The starting design is an antibody Fv that sits against small ubiquitin-related modifier 1 (SUMO1), with loops from both chains touching the target.

Target sequence: MSANQEEDKKPGDGGAHINLKVKGQDGNEVFFRIKRSTQLKKLMNAYCDRQSVDMNSIAFLFDGRRLRAEQTPDELDMEDGDEIDAMLHQTGGSGGGATA

Starting design: VH: EVQLQESGPSLVKPSQTLSLTCSVTGDSSGRGRSSWIRKFPGNKLEYMGYIGRRGNTYYHPSLKSRISITRDTSKNQHYLQLSSVTTEDTATYYCANRSLEYWGEGTLVTVSA VL: DIVLTQSPATLSVTPGDSVSLSCRASQSVIFLLHWYQQKSHESPRLLIKYAKVLMSGIPSRFSGSGSGTDFTLSINSVETEDFGMYFCQQGQEEPSTFGGGTKLEIK

In silico complex, binder last:
Amino acid sequence: MSANQEEDKKPGDGGAHINLKVKGQDGNEVFFRIKRSTQLKKLMNAYCDRQSVDMNSIAFLFDGRRLRAEQTPDELDMEDGDEIDAMLHQTGGSGGGATA
Amino acid sequence: EVQLQESGPSLVKPSQTLSLTCSVTGDSSGRGRSSWIRKFPGNKLEYMGYIGRRGNTYYHPSLKSRISITRDTSKNQHYLQLSSVTTEDTATYYCANRSLEYWGEGTLVTVSA
Amino acid sequence: DIVLTQSPATLSVTPGDSVSLSCRASQSVIFLLHWYQQKSHESPRLLIKYAKVLMSGIPSRFSGSGSGTDFTLSINSVETEDFGMYFCQQGQEEPSTFGGGTKLEIK
Repeated sequence: MSANQEEDKKPGDGGAHINLKVKGQDGNEVFFRIKRSTQLKKLMNAYCDRQSVDMNSIAFLFDGRRLRAEQTPDELDMEDGDEIDAMLHQTGGSGGGATA
Repeated sequence: EVQLQESGPSLVKPSQTLSLTCSVTGDSSGRGRSSWIRKFPGNKLEYMGYIGRRGNTYYHPSLKSRISITRDTSKNQHYLQLSSVTTEDTATYYCANRSLEYWGEGTLVTVSA
Repeated sequence: DIVLTQSPATLSVTPGDSVSLSCRASQSVIFLLHWYQQKSHESPRLLIKYAKVLMSGIPSRFSGSGSGTDFTLSINSVETEDFGMYFCQQGQEEPSTFGGGTKLEIK
């Protein structure tokens, strides 16, 4: 799967990396390793690049809510092994699309 | 498998503080992320608030002056306090995880003189 | 707050009937709309998340559809175990809110 991991401390370390799973509608899973302080934009861009889709066409979902690109795992209380759903949604109207 | 259980007094007098405990078993949830929801007579559900892993809280604006959600991660317990209750706070109180996939059994709290 | 309006308030059916329950939002929730079942003396049970994603262990006779402001929960061939209350809930905006519920009861 993804081979871009960095060595770091996990539990009890606010600057630690965590592993997040992004699950597509087809059941495809992509794993990402990201610092708790890094904006999720990095993960979203990497996922969309891998799937060859426009970022505006994908909604990323966690805990029943839509994620925004500027949010961080820390802000969302994400934990190692947490799962993000990636779902296609219609974009094309003004002001109705996904946010980055 | 995750199980949640509410506990506390079933009868509270007006102007007092309603205090409930949510105990989590069956899984190490030690994450400290939980929600409180209440169901009024007449089937109206209200999301009351949550506490996150880092102790950050969200409270429903209508309850913000009266509500406190705290936790003890070593006991895997979460606590709801609602001060200055009135009969309008009579409801069944539930704790749940943040995604509202796992719910406790609920506990009826009656506020009566 | 986003108001969710469920209709009808009560739906009386015979087992085997197919039914649709409506949830309408006062403003767009995109697809952050979730469906719960609550039977007598039980806690709510999440059936469908994100408008159409069926939760593990939920019978395939349940399905969800809709986006934006109009959402439907469909039950194809109601079983006796399906009677109870159904609630929708939105996760788009704080505070998260619930609809007033639809009671599905035996005719």

Numbering runs sequentially along each chain and follows no antibody scheme. Heavy-chain R33, R53 and R54 face an acidic patch made of target D63, D74, D77, E79 and D82. Light-chain F31, L32 and Y50 lie over target L61, with M87 alongside, while light-chain E94 pairs with target R65. Every structure and binding effect here comes from computation, not measurement.

## Trial 1: Both CDR2 regions

Is it true that heavy-chain G52R with light-chain K49R and Y50F binds more poorly than the start? Yes, predicted binding is far weaker. The variant has no reliable pose, so the cause is unclear. In the running best, G52 grazes target D77, framework K49 makes no steady contact, and Y50 hydrogen-bonds to the backbone of target G64, which phenylalanine's side chain cannot do.

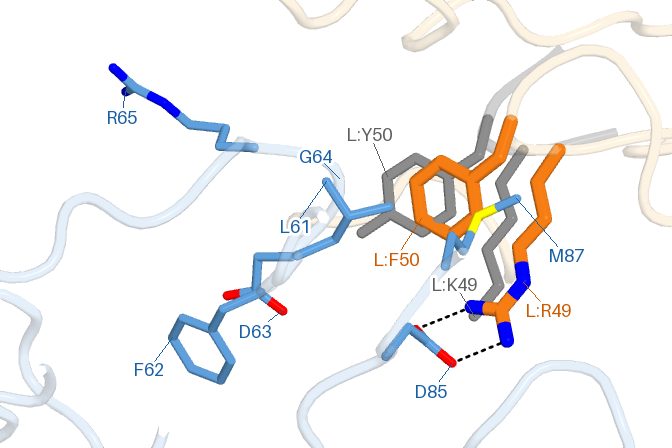
Light-chain Y50F and K49R with target L61, G64, D85 and M87, showing old side chains in gray, new ones in orange and target residues in blue. Each close-up shows one of several predicted models, with close polar atoms joined by dashes; the text counts only contacts that most of the models share.

## Trial 2: Heavy-chain 56 and 98

What's the verdict on heavy-chain N56R with R98N? Neutral, with predicted binding about level. N56 only brushes target D77, whereas R56 reaches target E75 and hydrogen-bonds to its backbone. In CDR-H3, N98 gives up most of the packing on target D63. A gain and a loss may be cancelling.

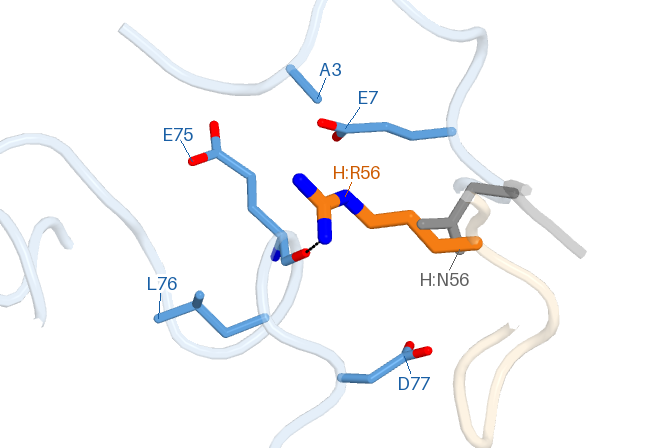
Heavy-chain N56R with target E75, L76 and D77.

## Trial 3: CDR-L1

Do light-chain I30Q and L32R enhance binding? No, predicted binding drops sharply, and the model cannot settle on a pose. I30 packs on target R66, and L32 on target L61, R65 and R66. Both replacements swap hydrocarbon for polar groups, and R32 would plausibly repel those arginines.

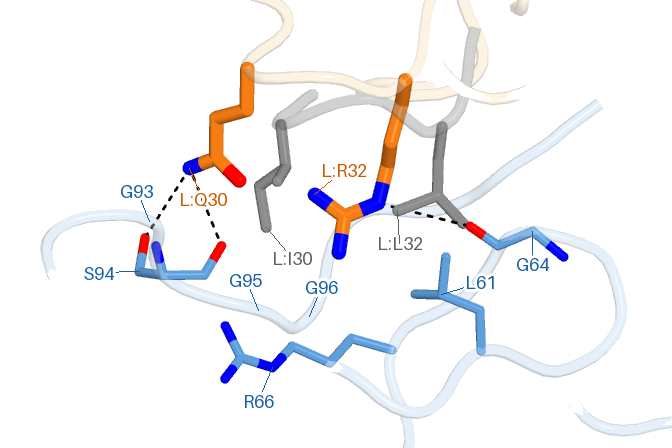
Light-chain L32R and I30Q with target L61, G64 and R66.

## Trial 4: Light-chain 32 and 94

Does light-chain L32Q with E94D bind more poorly than the running best? Yes, it is predicted to be weaker, with an uncertain pose. Glutamine may suit target L61 less well than leucine does, and the shorter aspartate may struggle to keep the salt bridge to target R65.

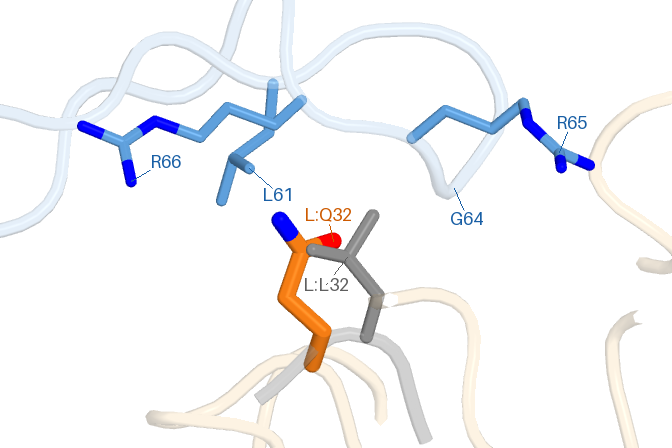
Light-chain L32Q with target L61, G64, R65 and R66.

## Trial 5: Heavy-chain 52 and 98

How do heavy-chain G52D and R98K fare? Predicted binding is about unchanged. K98 still packs on target D63, while D52 presses on target D77, placing like charges together. The pose shifts and sheds contacts, including the salt bridge from heavy-chain R53 to target E79. The contacts don't explain why this costs so little.

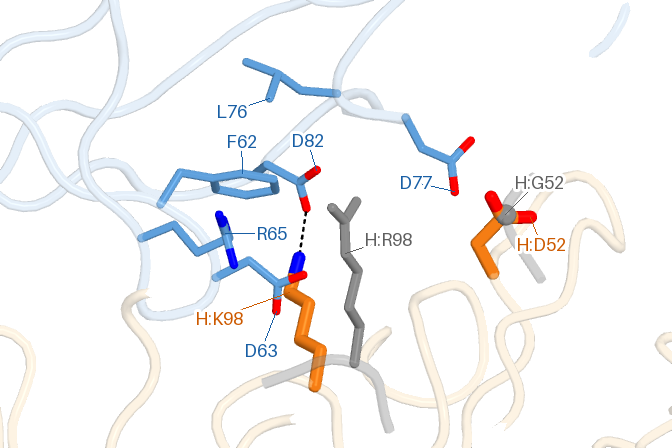
Heavy-chain R98K and G52D with target D63, R65 and D77.

## Trial 6: CDR-H1 and CDR-L2

Is binding enhanced by heavy-chain R31N with light-chain Y50I? No, it is essentially unaltered in the prediction. N31 loses the arginine's touch on target E79. Where Y50 covers target L61, G64, D85 and M87, isoleucine keeps only M87. The tyrosine's hydrogen bond thus looks dispensable, and its loss alone is unlikely to explain trial 1.

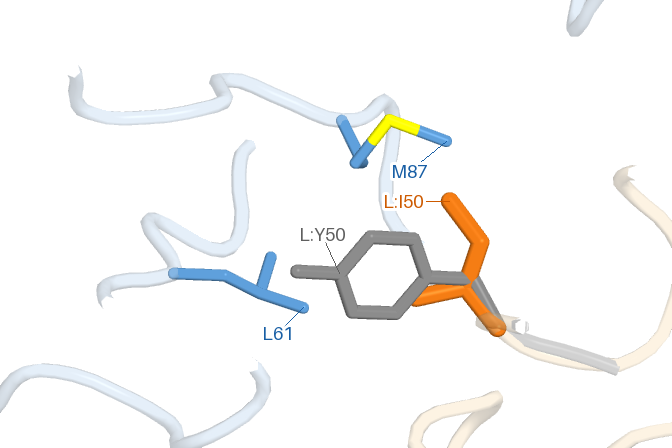
Light-chain Y50I with target L61 and M87, the old binder laid onto the new pose.

## Trial 7: Across three loops

Does heavy-chain R54D with light-chain F31W and G91H weaken binding? Yes, greatly, according to the prediction, which yields no trustworthy pose. R54D turns a salt-bridge partner of target D74 into another acid. The other replacements add bulk where F31 meets target L61, M87 and H89, and where G91 skims target G64 and R65. Any could be responsible.

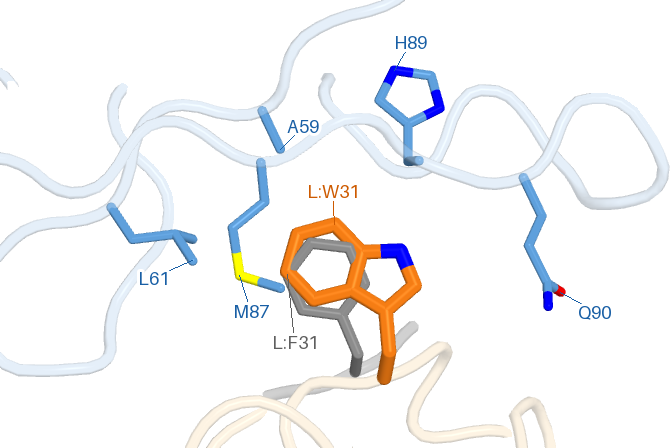
Light-chain F31W with target L61, M87 and H89.

## Trial 8: Heavy-chain 52, 98 and 99

What do heavy-chain G52S, R98T and S99G deliver? Comparable predicted binding. S52 packs on target D77, T98 largely lets go of target D63, and G99 trades packing on D63 for a backbone hydrogen bond. Position 98 does not seem to need arginine in this setting.

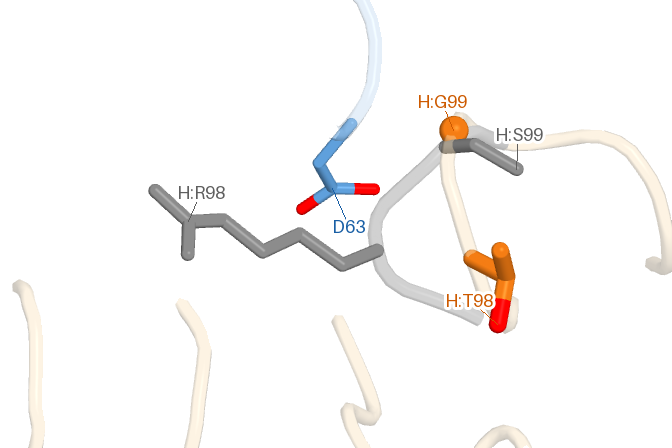
Heavy-chain R98T and S99G with target D63, the old binder laid onto the new pose.

## Trial 9: Light-chain 31 and 32

Is binding improved by light-chain F31M and L32H? No, it is predicted to be far poorer, and no dependable pose emerges. Both original residues pack on target L61. Flexible methionine and polar histidine may cover that nonpolar surface less well, though their effects cannot be separated.

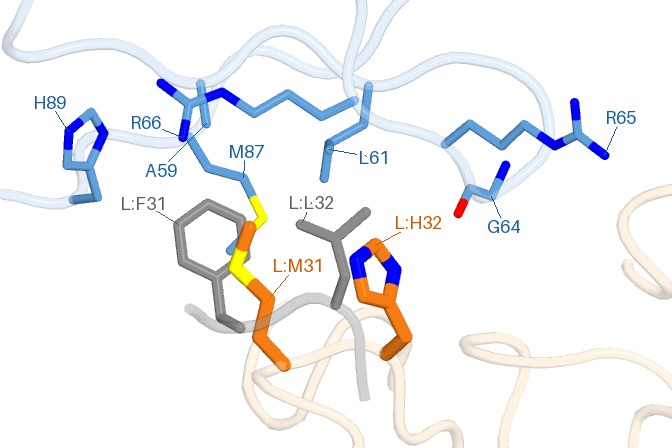
Light-chain F31M and L32H with target L61, R66, M87 and H89.

## Trial 10: CDR-H2 and CDR-L3

Does heavy-chain N56R with light-chain Q92D bind more poorly than the running best? No, it is predicted to bind more strongly, and both replacements carry forward. R56 forms a salt bridge and a hydrogen bond with target D74 and packs on target E75. Q92 has no steady partner, but D92 forms a salt bridge with target R66 and its backbone hydrogen-bonds to target R68. Each new charge meets its opposite, which probably explains the gain.

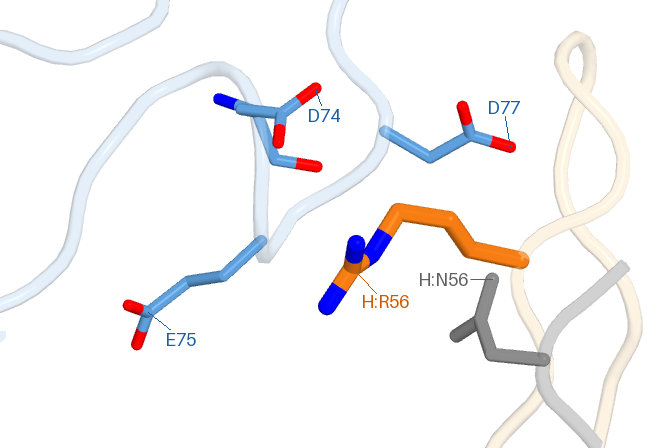
Heavy-chain N56R with target D74, E75 and D77.

## Trial 11: Both CDR3 loops and CDR-L1

What's the verdict on heavy-chain R98Y with light-chain F31L and D92P? Very unfavourable in the prediction, with the pose unresolved. The replacements remove the charges that now pair R98 with target D63 and D92 with target R66, and take away the ring lying on target M87 and H89. No single culprit can be named.

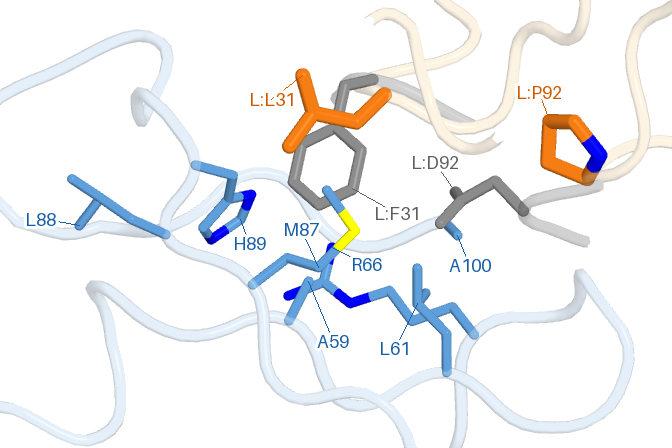
Light-chain F31L and D92P with target L61, R66, M87 and H89.

## Trial 12: Heavy-chain 99 and light-chain 34

Do heavy-chain S99A and light-chain H34N enhance binding? Yes, predicted binding improves greatly, making this the running best. A99 packs on target D63 as serine does, while N34 loses the histidine's hydrogen bond to target G64. Those changes don't explain the gain. Smaller side chains may let neighbours settle, since heavy-chain Y47 now packs on target R65, and heavy-chain R56 and R98 add hydrogen bonds to target D77 and F62, respectively.

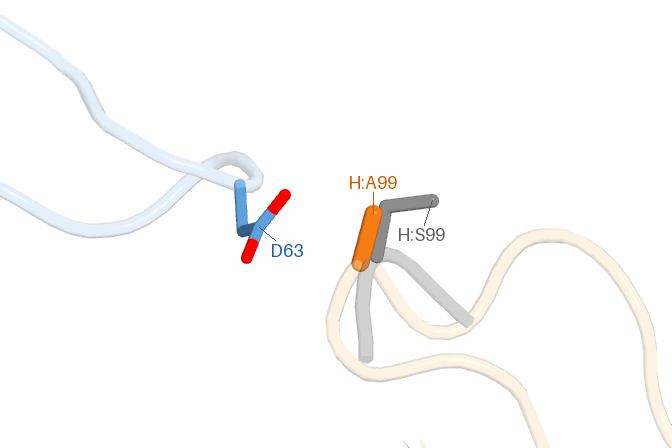
Heavy-chain S99A with target D63.

## Trial 13: CDR-H2

Is heavy-chain R53G with R54S a poorer binder than the running best? Yes, the prediction is weaker. Both positions keep their backbone hydrogen bonds to target D77, and S54 adds another. However, the salt bridges to target D82 and D13 disappear, along with packing on target E79, suggesting that this patch favours long, positive side chains.

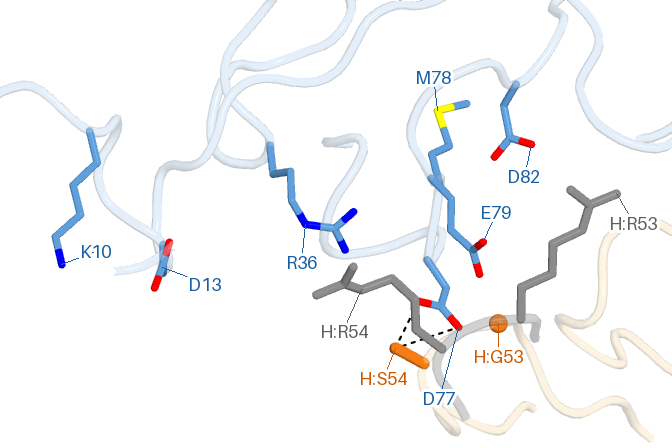
Heavy-chain R54S and R53G with target D13, D77, E79 and D82.

## Trial 14: Heavy-chain 30 and 53, light-chain 31

How do heavy-chain G30T and R53Y fare with light-chain F31I? Predicted binding holds about steady. Position 30 stays out of contact, and I31 keeps only target M87 of the phenylalanine's partners. Y53 retains the backbone bond to target D77 but loses the salt bridge to target D82. Heavy-chain R54 gains one to target E79, perhaps compensating.

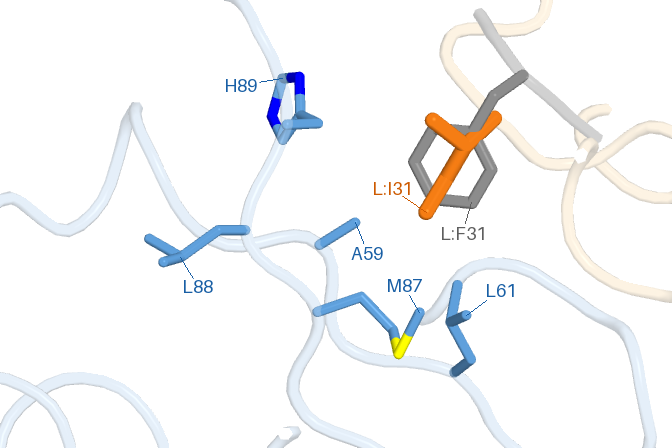
Light-chain F31I with target A59, M87 and H89.

## Trial 15: Light-chain 30 and 32

Is binding enhanced by light-chain I30Y and L32Q? No, predicted binding is greatly diminished. Y30 keeps target R66 but loses H89, and Q32 leaves target L61 while gaining a hydrogen bond to target G64. The pose shifts, and heavy-chain G55 and R56 lose backbone bonds to target D77. The new polar contact seems a poor trade for nonpolar packing.

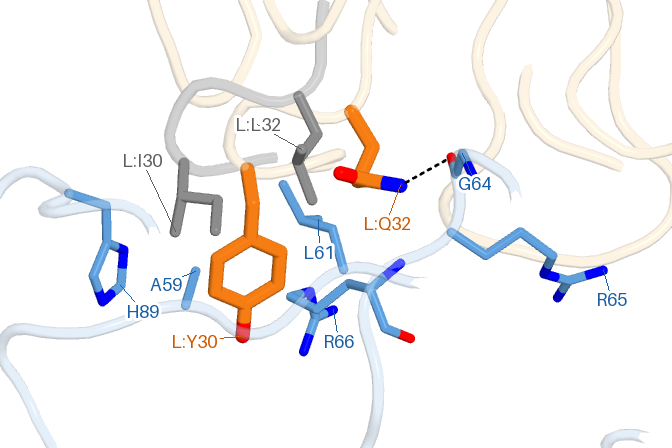
Light-chain L32Q and I30Y with target L61, G64, R66 and H89.

## Trial 16: CDR-L1 and CDR-L3

Does light-chain F31I with L32V and S96V weaken binding? No, predicted binding strengthens, and all three join the running best. I31 keeps the phenylalanine's contacts with target A59, M87 and H89, while V32 stays on target L61 and releases R66. V96 packs on target R65, which serine only grazes, and heavy-chain Y47 now hydrogen-bonds to that arginine. Compact, branched side chains appear to suit this surface, although the credit belongs to the set.

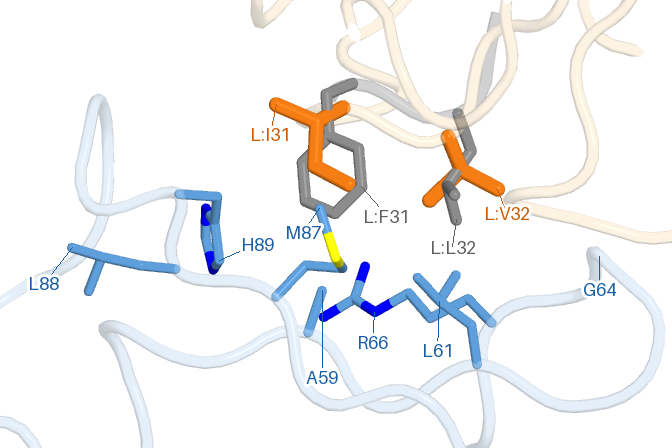
Light-chain F31I and L32V with target A59, L61, M87 and H89.

## Trial 17: Heavy-chain 54 and light-chain 30

What's the verdict on heavy-chain R54N with light-chain I30T? Unfavourable, with weaker predicted binding. N54 hydrogen-bonds to target D77 but loses the salt bridge to target E79, and T30 keeps target R66 while losing H89. Either loss could matter, and moving a positive charge away from target R36 does not appear to make up for them.

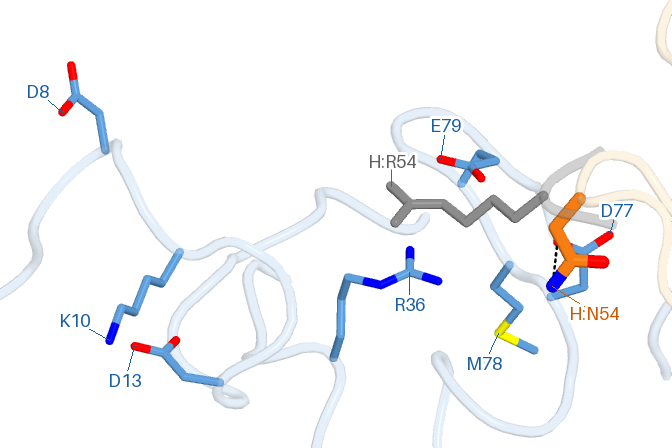
Heavy-chain R54N with target R36, D77 and E79.

## What this target wants

The best design overall comes from trial 16, with a confidently modelled interface and far better predicted binding than the start. It carries heavy-chain N56R and S99A, plus light-chain F31I, L32V, H34N, Q92D and S96V.

Final design: VH: EVQLQESGPSLVKPSQTLSLTCSVTGDSSGRGRSSWIRKFPGNKLEYMGYIGRRGRTYYHPSLKSRISITRDTSKNQHYLQLSSVTTEDTATYYCANRALEYWGEGTLVTVSA VL: DIVLTQSPATLSVTPGDSVSLSCRASQSVIIVLNWYQQKSHESPRLLIKYAKVLMSGIPSRFSGSGSGTDFTLSINSVETEDFGMYFCQQGDEEPVTFGGGTKLEIK

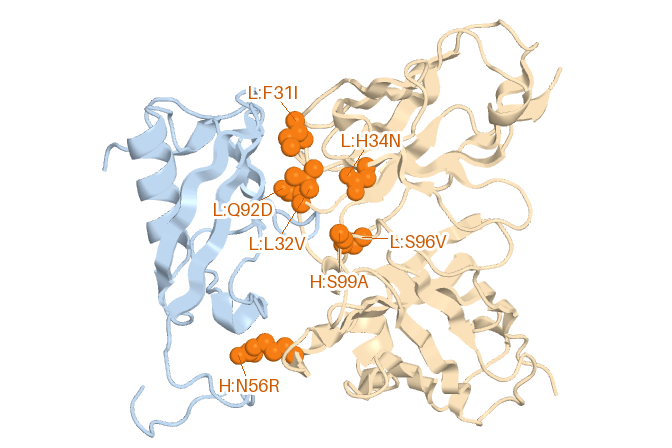
The whole final complex, with the target in pale blue, the binder in pale orange and side chains that differ from the start as orange spheres.

The predictions favour matching charges on both sides of the interface. Heavy-chain arginines at 33, 54 and 56 pair with target D82, E79 and D74, while positions 53 and 98 tolerate some other residues. Light-chain D92 and E94 face target R65, R66 and R68, with light-chain V96 packed against R65.

They also favour branched, nonpolar side chains at light-chain 30 to 32, over target A59, L61, M87 and H89. Hydrophobicity alone is no guarantee, as variants with leucine, methionine or tryptophan at 31 all fare badly. Heavy-chain A99 and light-chain N34 are worth keeping as a pair.

The changes to avoid are polar residues at light-chain 32, replacing light-chain I30, and removing the positive charge at heavy-chain 54. Each is predicted to weaken binding whenever it appears, though always alongside other replacements.